# Nanobody mutations at the interface with flagellar protein FliT

The target is flagellar protein FliT from a hydrothermal vent metagenome.

Target sequence: MNAMARETQWQNIMQMTEQLRELSTQEDWQKMNEVSTQRQIKLEHFFASSVAESEVELVAEGIQKILHSDQILMQISQKQKQQISSEVQKISSGRQAVKAYGQFKNA

Starting nanobody, numbered sequentially along the chain: QVQLQESGGGLVQAGGSLRLSCAASGYTVSDLLNGWYRQAPGKEREFVAAIVRNGNTIYADSVKGRFTISRDNAKNTVYLQMNSLKPEDTAVYYCAALNLRAFGGGYWGQGTQVTVSS

Folding the sequences together gives this model.
Amino acid sequence: MNAMARETQWQNIMQMTEQLRELSTQEDWQKMNEVSTQRQIKLEHFFASSVAESEVELVAEGIQKILHSDQILMQISQKQKQQISSEVQKISSGRQAVKAYGQFKNA
Amino acid sequence: QVQLQESGGGLVQAGGSLRLSCAASGYTVSDLLNGWYRQAPGKEREFVAAIVRNGNTIYADSVKGRFTISRDNAKNTVYLQMNSLKPEDTAVYYCAALNLRAFGGGYWGQGTQVTVSS
């Protein structure tokens, strides 16, 4: 019928951006990949047409919010990665210390 | 890791021109959306211009006709040509990139100062 209102298309993109934030706190990385892929498809579709002057403020604000949100998601992802590596390192270091002590006493 | 580095800012007389550059590493500028925002002292960061993957451009009303955003894929760089500069264009200009292939793909540069004197 009529093209779906571009404001509604944009609001769907922004809802998916909020969903990504929620999924990151749930650590549902597979769902995050799915949602981010779908957001990319919707963004490419939205920008396939020119942005009208009446849309510039809405779109500019949304882009800025997406950039901020994605920066936060990157920080959360990096901290999770570092935390897992740190736990593995502590387990390995503890085992090596016990082994070295045993060798020293028996030798 | 993605890094954005702005350059080309400085002091210029009203009516003059400057070209800002945003060199990207770890990210291909043609893949997504690239933009420029600016922040004047005591004001909120405001949109200036963006270029979309397909080449479409978007401009804030205050700069339309004076500023041109462009992209050089071979140099992995986005440009903002600023002509007919006015004192109200004085601000720190920030490059931005939005990479949507993976979650967490939004980035800002550190900014470059543009000062336009009367």

All structures and effects on binding are computed, not measured.

## Design 1: L33G

The starting nanobody serves as the template. Its CDR1 residue L33 packs against target F47 and I63. With L33G, predicted affinity decreases sharply, and no reliable binding pose emerges. Glycine has no side chain to cover these hydrophobic residues, which probably explains the loss. The template keeps L33.

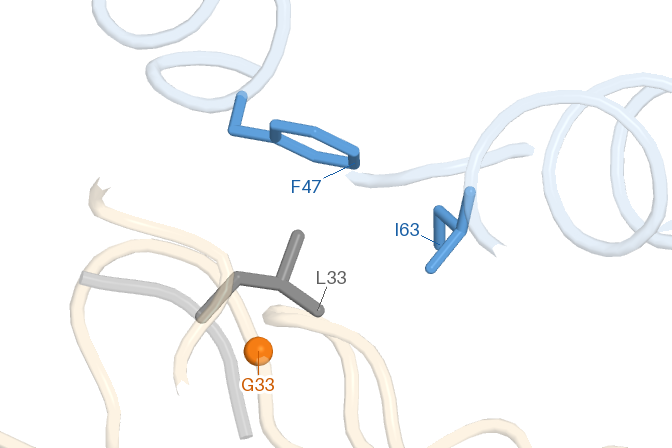
L33G beside target F47 and I63, with the old side chain in gray, the new one in orange and target residues in blue. Here and below, any dashes link polar atoms that lie close in one sampled model; the text follows the consensus of the predictions, so the two can differ.

## Design 2: N99T, G105A, G106D

In CDR3, N99 has no consistent target contact, G105 grazes target D70, and G106 lies at the edge of target L67, D70 and Q71. Together the mutations are predicted to impair binding severely and are dropped. The pose is uncertain. Aspartate at 106 may be repelled by target D70, but its effect cannot be separated from the others.

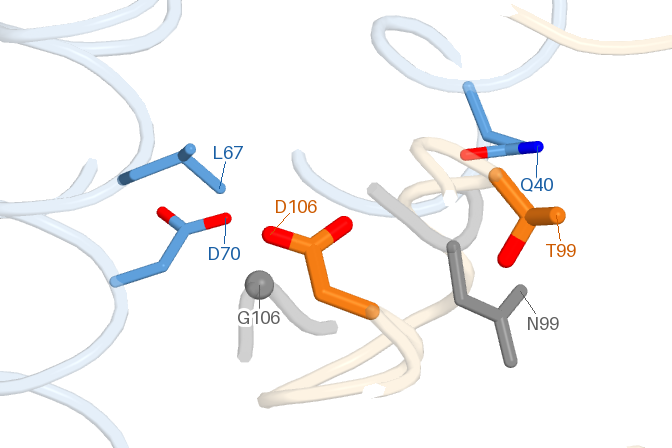
G106D and N99T with target Q40, L67 and D70.

## Design 3: V52A, L100Y, G105I

V52 in CDR2 rests on target F47. In CDR3, L100 rests on target L43 and G105 lightly touches target D70. The predicted effect is strongly negative, so the template stands. No dependable pose is found. Lost packing at 52 and crowding from the larger CDR3 side chains are both possible causes.

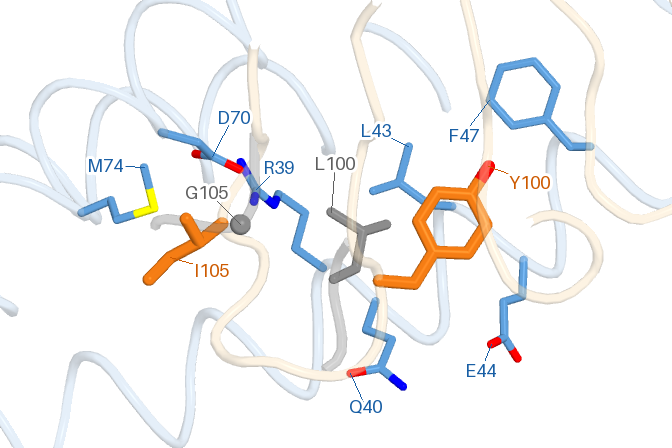
L100Y and G105I near target R39, Q40, L43, E44, F47, D70 and M74.

## Design 4: L98G

L98 in CDR3 lies against target I66 and L67. Replacing it with glycine causes a large decrease in predicted affinity, and L98 is retained. The complex cannot be modelled with confidence. The leucine likely acts as a hydrophobic anchor, and glycine may also make the loop more flexible.

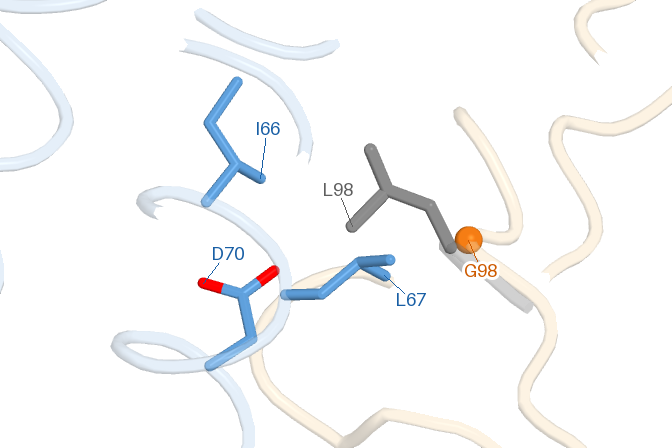
L98G with target I66, L67 and D70.

## Design 5: R101H

R101 in CDR3 makes only marginal contact with target Q40. R101H is predicted to improve binding, and this design becomes the template. The histidine merely brushes target S36, so the contacts do not explain the gain.

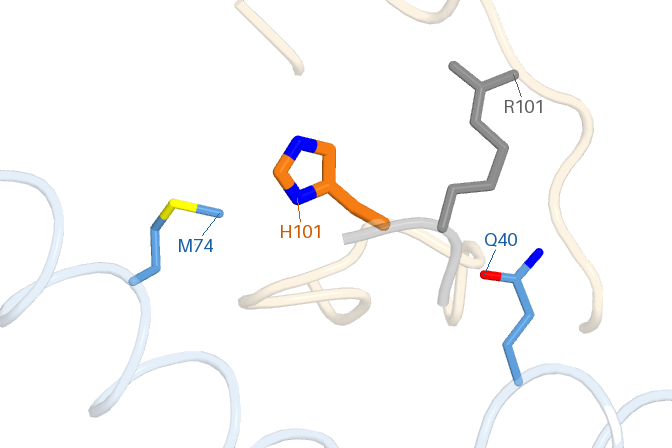
R101H with target Q40 and M74.

## Design 6: N56Q, N99D, A102T

In the current template, CDR2 residue N56 skims target S49 and S50. In CDR3, N99 has no stable contact, and the backbone of A102 hydrogen-bonds to target S36. Predicted affinity increases, and all three mutations are carried forward.

The pose shifts. Q56 packs against target S50 and V51 and hydrogen-bonds to the V51 backbone, while the backbones of binder D99, L100 and T102 bond to target Q40. Binder L100 also reaches target F47, and the backbone of framework R45 bonds to target Q64. In exchange, binder L32 leaves target L43 and E44, and binder N54 loses its bond to the target F47 backbone. Glutamine's longer reach and the reseated CDR3 may both contribute, but no mutation can be credited alone.

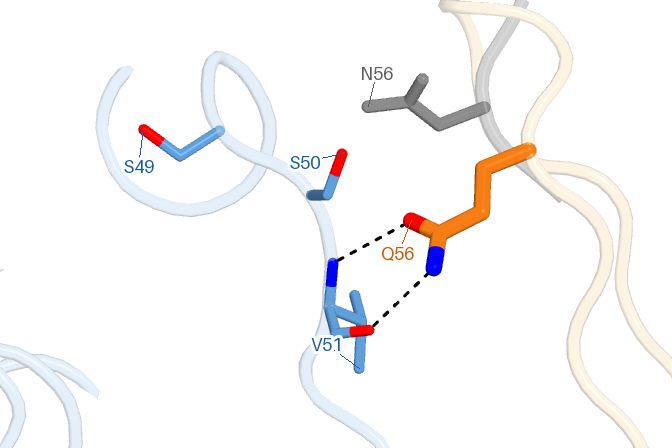
N56Q beside target S49, S50 and V51.

## Design 7: V52Y, Q56H, G104L

Binder V52 contacts target F47, Q56 holds the target S50–V51 loop, and G104 in CDR3 grazes target D70 and M74. The combined predicted effect is negative, and the template is unchanged.

Y52 adds packing on target S50 and V51 and takes over the bond to the V51 backbone, while H56 keeps only a faint contact with S50. L104 packs against target D70, L73 and M74, but binder F103 loses target R39, Q40 and D70. The leucine may be displacing its aromatic neighbour, offsetting the added contacts.

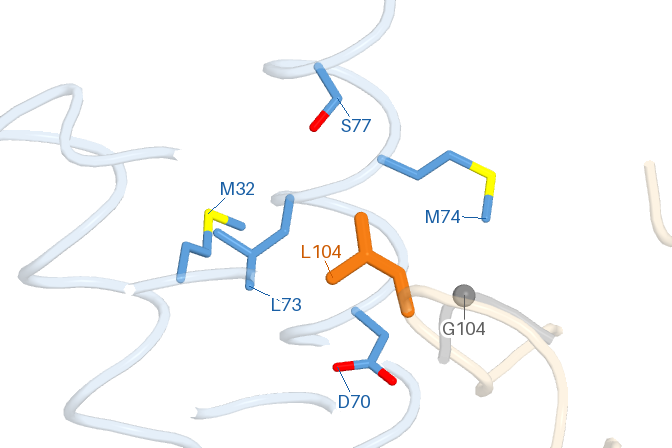
G104L with target M32, D70, L73, M74 and S77.

## Design 8: N54H, Q56S, D99Y

N54 in CDR2 sits at the fringe of target S49 and S50, Q56 bonds to the target V51 backbone, and the D99 backbone bonds to target Q40. This set is predicted to impair binding greatly and is not kept.

H54 packs on target A48, but S56 and Y99 lose the hydrogen bonds at their positions. Binder L100 gives up target Q40, L43 and F47 for E44, while binder L32 moves onto target L43 and F47. Serine is probably too short to span the gap, and CDR3 appears to be unseated as well.

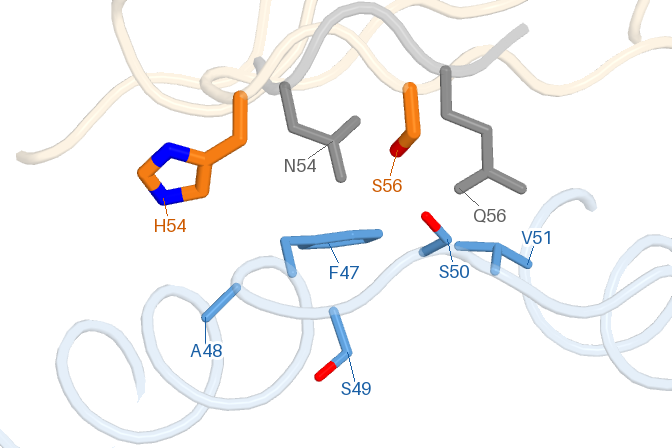
N54H and Q56S with target F47, A48, S49, S50 and V51.

## Design 9: Q56E, G106E, Y107F

Q56 engages target S50 and V51, whereas CDR3 residues G106 and Y107 only skirt target L67. Predicted affinity decreases steeply, and the mutations are discarded. No reliable pose is obtained. Glutamate cannot donate a hydrogen bond as glutamine does, and the added negative charge may be unwelcome on a surface bearing target E53 and D70. Neither explanation is tested alone.

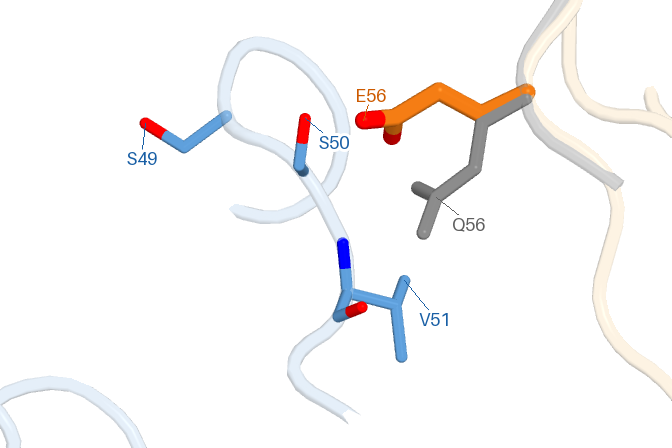
Q56E, laid onto the template's pose, beside target S49, S50 and V51.

## Design 10: G106N

G106 has only a glancing contact with target L67. Asparagine here is predicted to impair binding, so glycine stays. N106 packs on target L67 and hydrogen-bonds to D70, yet binder L98 loses target I66 and the T102 backbone loses its bond to target Q40. A side chain at 106 seems to disturb more valuable CDR3 contacts, consistent with the designs containing G106D and G106E.

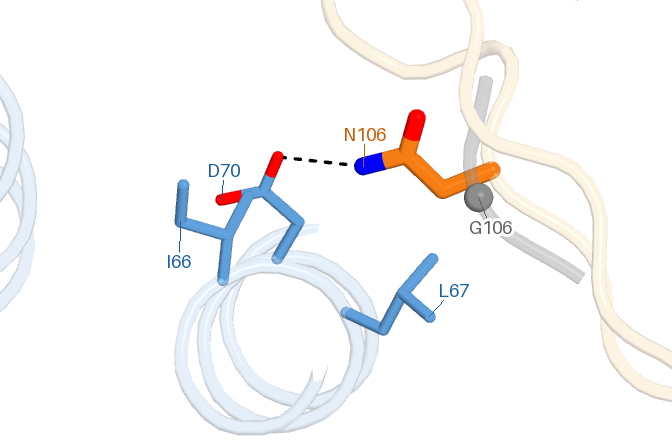
G106N with target I66, L67 and D70.

## Design 11: V52A, Q56F, D99N

V52 packs on target F47, Q56 bonds to the target V51 backbone, and D99 bonds through its own backbone to target Q40. The mutations have a large negative predicted effect, leaving the template in place.

A52 makes no lasting contact, and F56 lies on target S49 and S50 without a hydrogen bond. N99 preserves the bond to target Q40, and binder L100 adds packing on target E44. The weakened CDR2 contacts are the likelier cause.

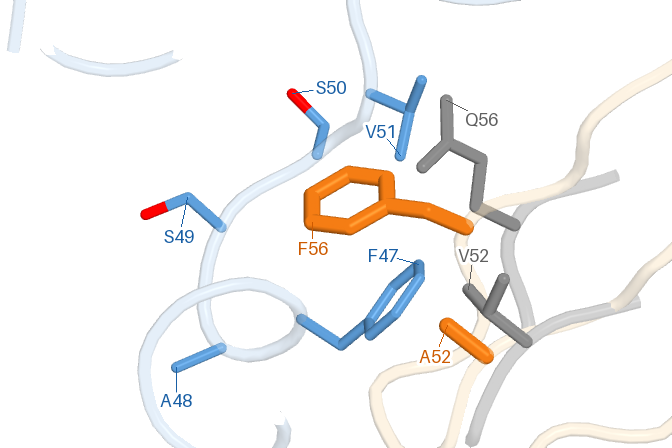
Q56F and V52A with target F47, A48, S49, S50 and V51.

## Design 12: A97G, T102I, F103M

In CDR3, A97 grazes target L67 and the T102 backbone bonds to target Q40. F103 nests among target L20, S36, R39, Q40, D70 and L73. Predicted affinity decreases markedly, and none of the mutations is adopted.

G97 still grazes target L67, but I102 has no consistent contact and M103 packs only on target M32. Binder L100 also loses target F47, and H101 loses its hydrogen bond and packing with target E44. Flexible methionine may be a poor substitute for the broad aromatic ring, although the other mutations could share responsibility.

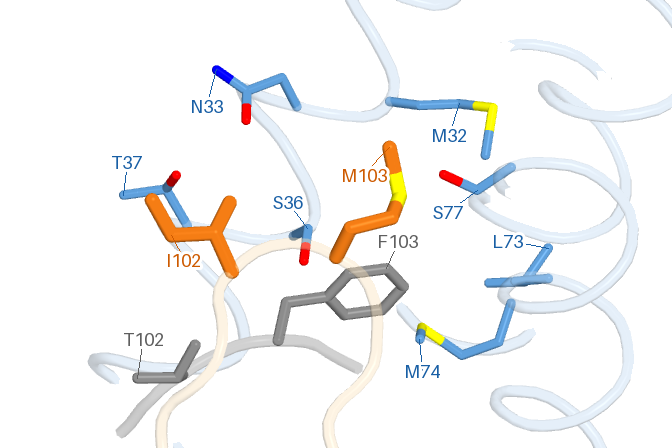
F103M and T102I with target M32, N33, S36, T37, L73, M74 and S77.

## Design 13: Q56D, Y59F, D99N

Q56 contacts target S50 and V51, Y59 in CDR2 brushes target V56, and the D99 backbone bonds to target Q40. Predicted affinity is essentially unchanged, and the template is retained.

D56 hydrogen-bonds to target S50, F59 remains peripheral, and N99 loses steady contact. Binder L32 gains target L43, E44 and F47, while binder R45, L98 and L100 lose target Q64, I66 and F47, respectively. These changes appear to balance, suggesting that another polar link from position 56 can serve.

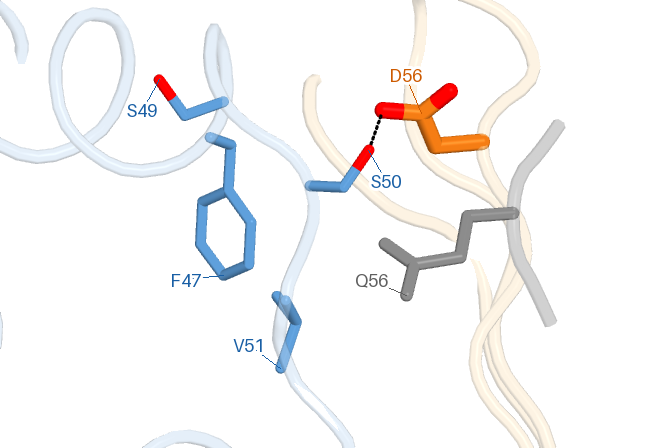
Q56D beside target F47, S49, S50 and V51.

## Design 14: V52L, R53V, A96T

In CDR2, V52 packs on target F47 and R53 only just reaches target E44. A96 in CDR3 lightly touches target L67. The predicted effect is positive, and this design becomes the template.

L52 extends its packing from target F47 to V51, T96 packs against target L67, and V53 has no stable contact. Modestly larger side chains probably fit these hydrophobic surfaces better, though their contributions are not separated. The salt bridge between R53 and target E44 in the starting nanobody appears dispensable in this pose.

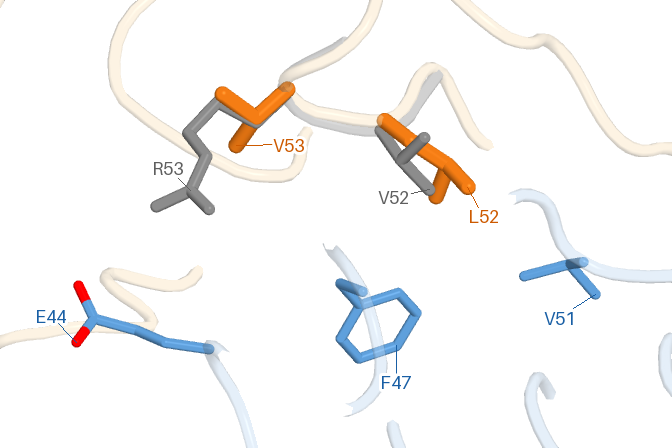
V52L and R53V with target E44, F47 and V51.

## Design 15: Q56L

Q56 packs on target S50 and V51 and bonds to the V51 backbone. Leucine is predicted to impair binding substantially, so Q56 remains. L56 contacts only target S50, and binder L52 loses target V51. Because this mutation stands alone, it supports the inference that position 56 needs a polar group to hold the target loop.

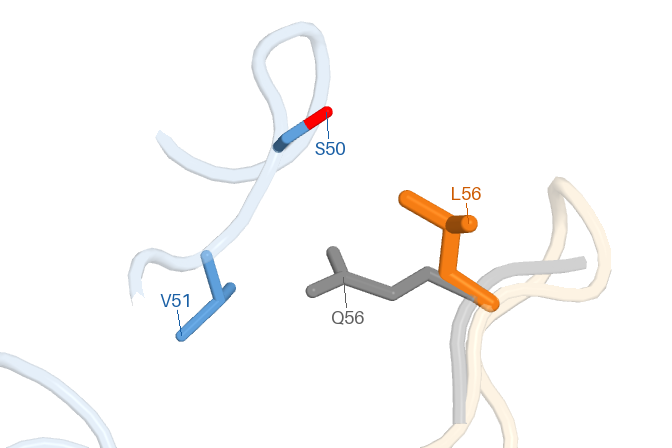
Q56L beside target S50 and V51.

## Design 16: I58L

I58 in CDR2 packs against target V56. I58L is predicted to have a neutral effect, and the template keeps isoleucine. L58 touches both target V51 and V56, suggesting that either aliphatic shape suits this patch.

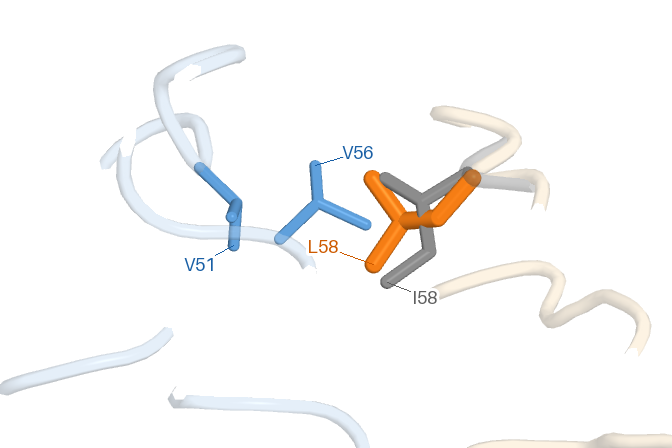
I58L with target V51 and V56.

## Final design and target preferences

Design 14 is the best overall, carrying V52L, R53V, N56Q, A96T, N99D, R101H and A102T. Its predicted affinity is far higher than that of the starting nanobody, and its interface is modelled with confidence.

Final sequence: QVQLQESGGGLVQAGGSLRLSCAASGYTVSDLLNGWYRQAPGKEREFVAAILVNGQTIYADSVKGRFTISRDNAKNTVYLQMNSLKPEDTAVYYCTALDLHTFGGGYWGQGTQVTVSS

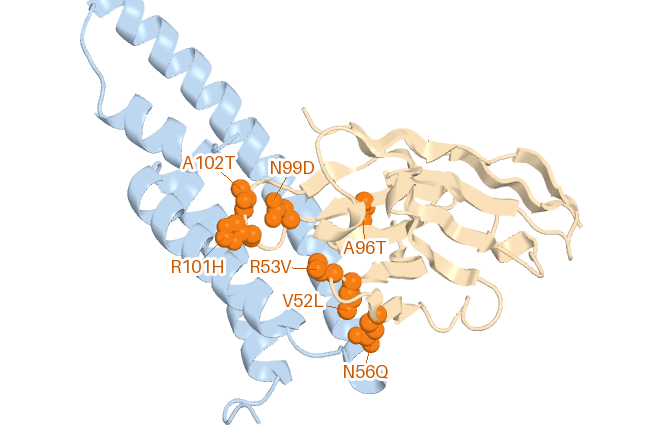
The final complex, with the target in pale blue, the binder in pale orange and side chains that differ from the start as orange spheres.

The predictions favor hydrophobic coverage of the target's helices. Binder L33 on target F47 and I63, and L98 on target I66 and L67, have the clearest support. Binder L52 and L100 also surround target F47, T96 meets target L67, and isoleucine or leucine at 58 covers target V56. An aromatic ring appears suited to position 103, where phenylalanine contacts target L20, S36, R39, Q40, D70, L73, M74 and F104.

The favored polar contacts are a hydrogen bond from position 56, such as glutamine, to the target S50–V51 loop, and CDR3 backbone bonds to target Q40. Histidine is preferred over arginine at 101 and bonds to target E44 in the final model. Framework Y37, R45 and W108 engage target Q64, and binder K64 pairs with target E53, although these positions are untested.

The predictions argue against removing the side chains at 33 and 98, placing a nonpolar residue at 56, or replacing glycine at 106. Evidence against alanine at 52 and added bulk at 104 or 105 comes only from combined mutations. New contacts are not favored when they displace the packing and backbone bonds that already seat CDR3.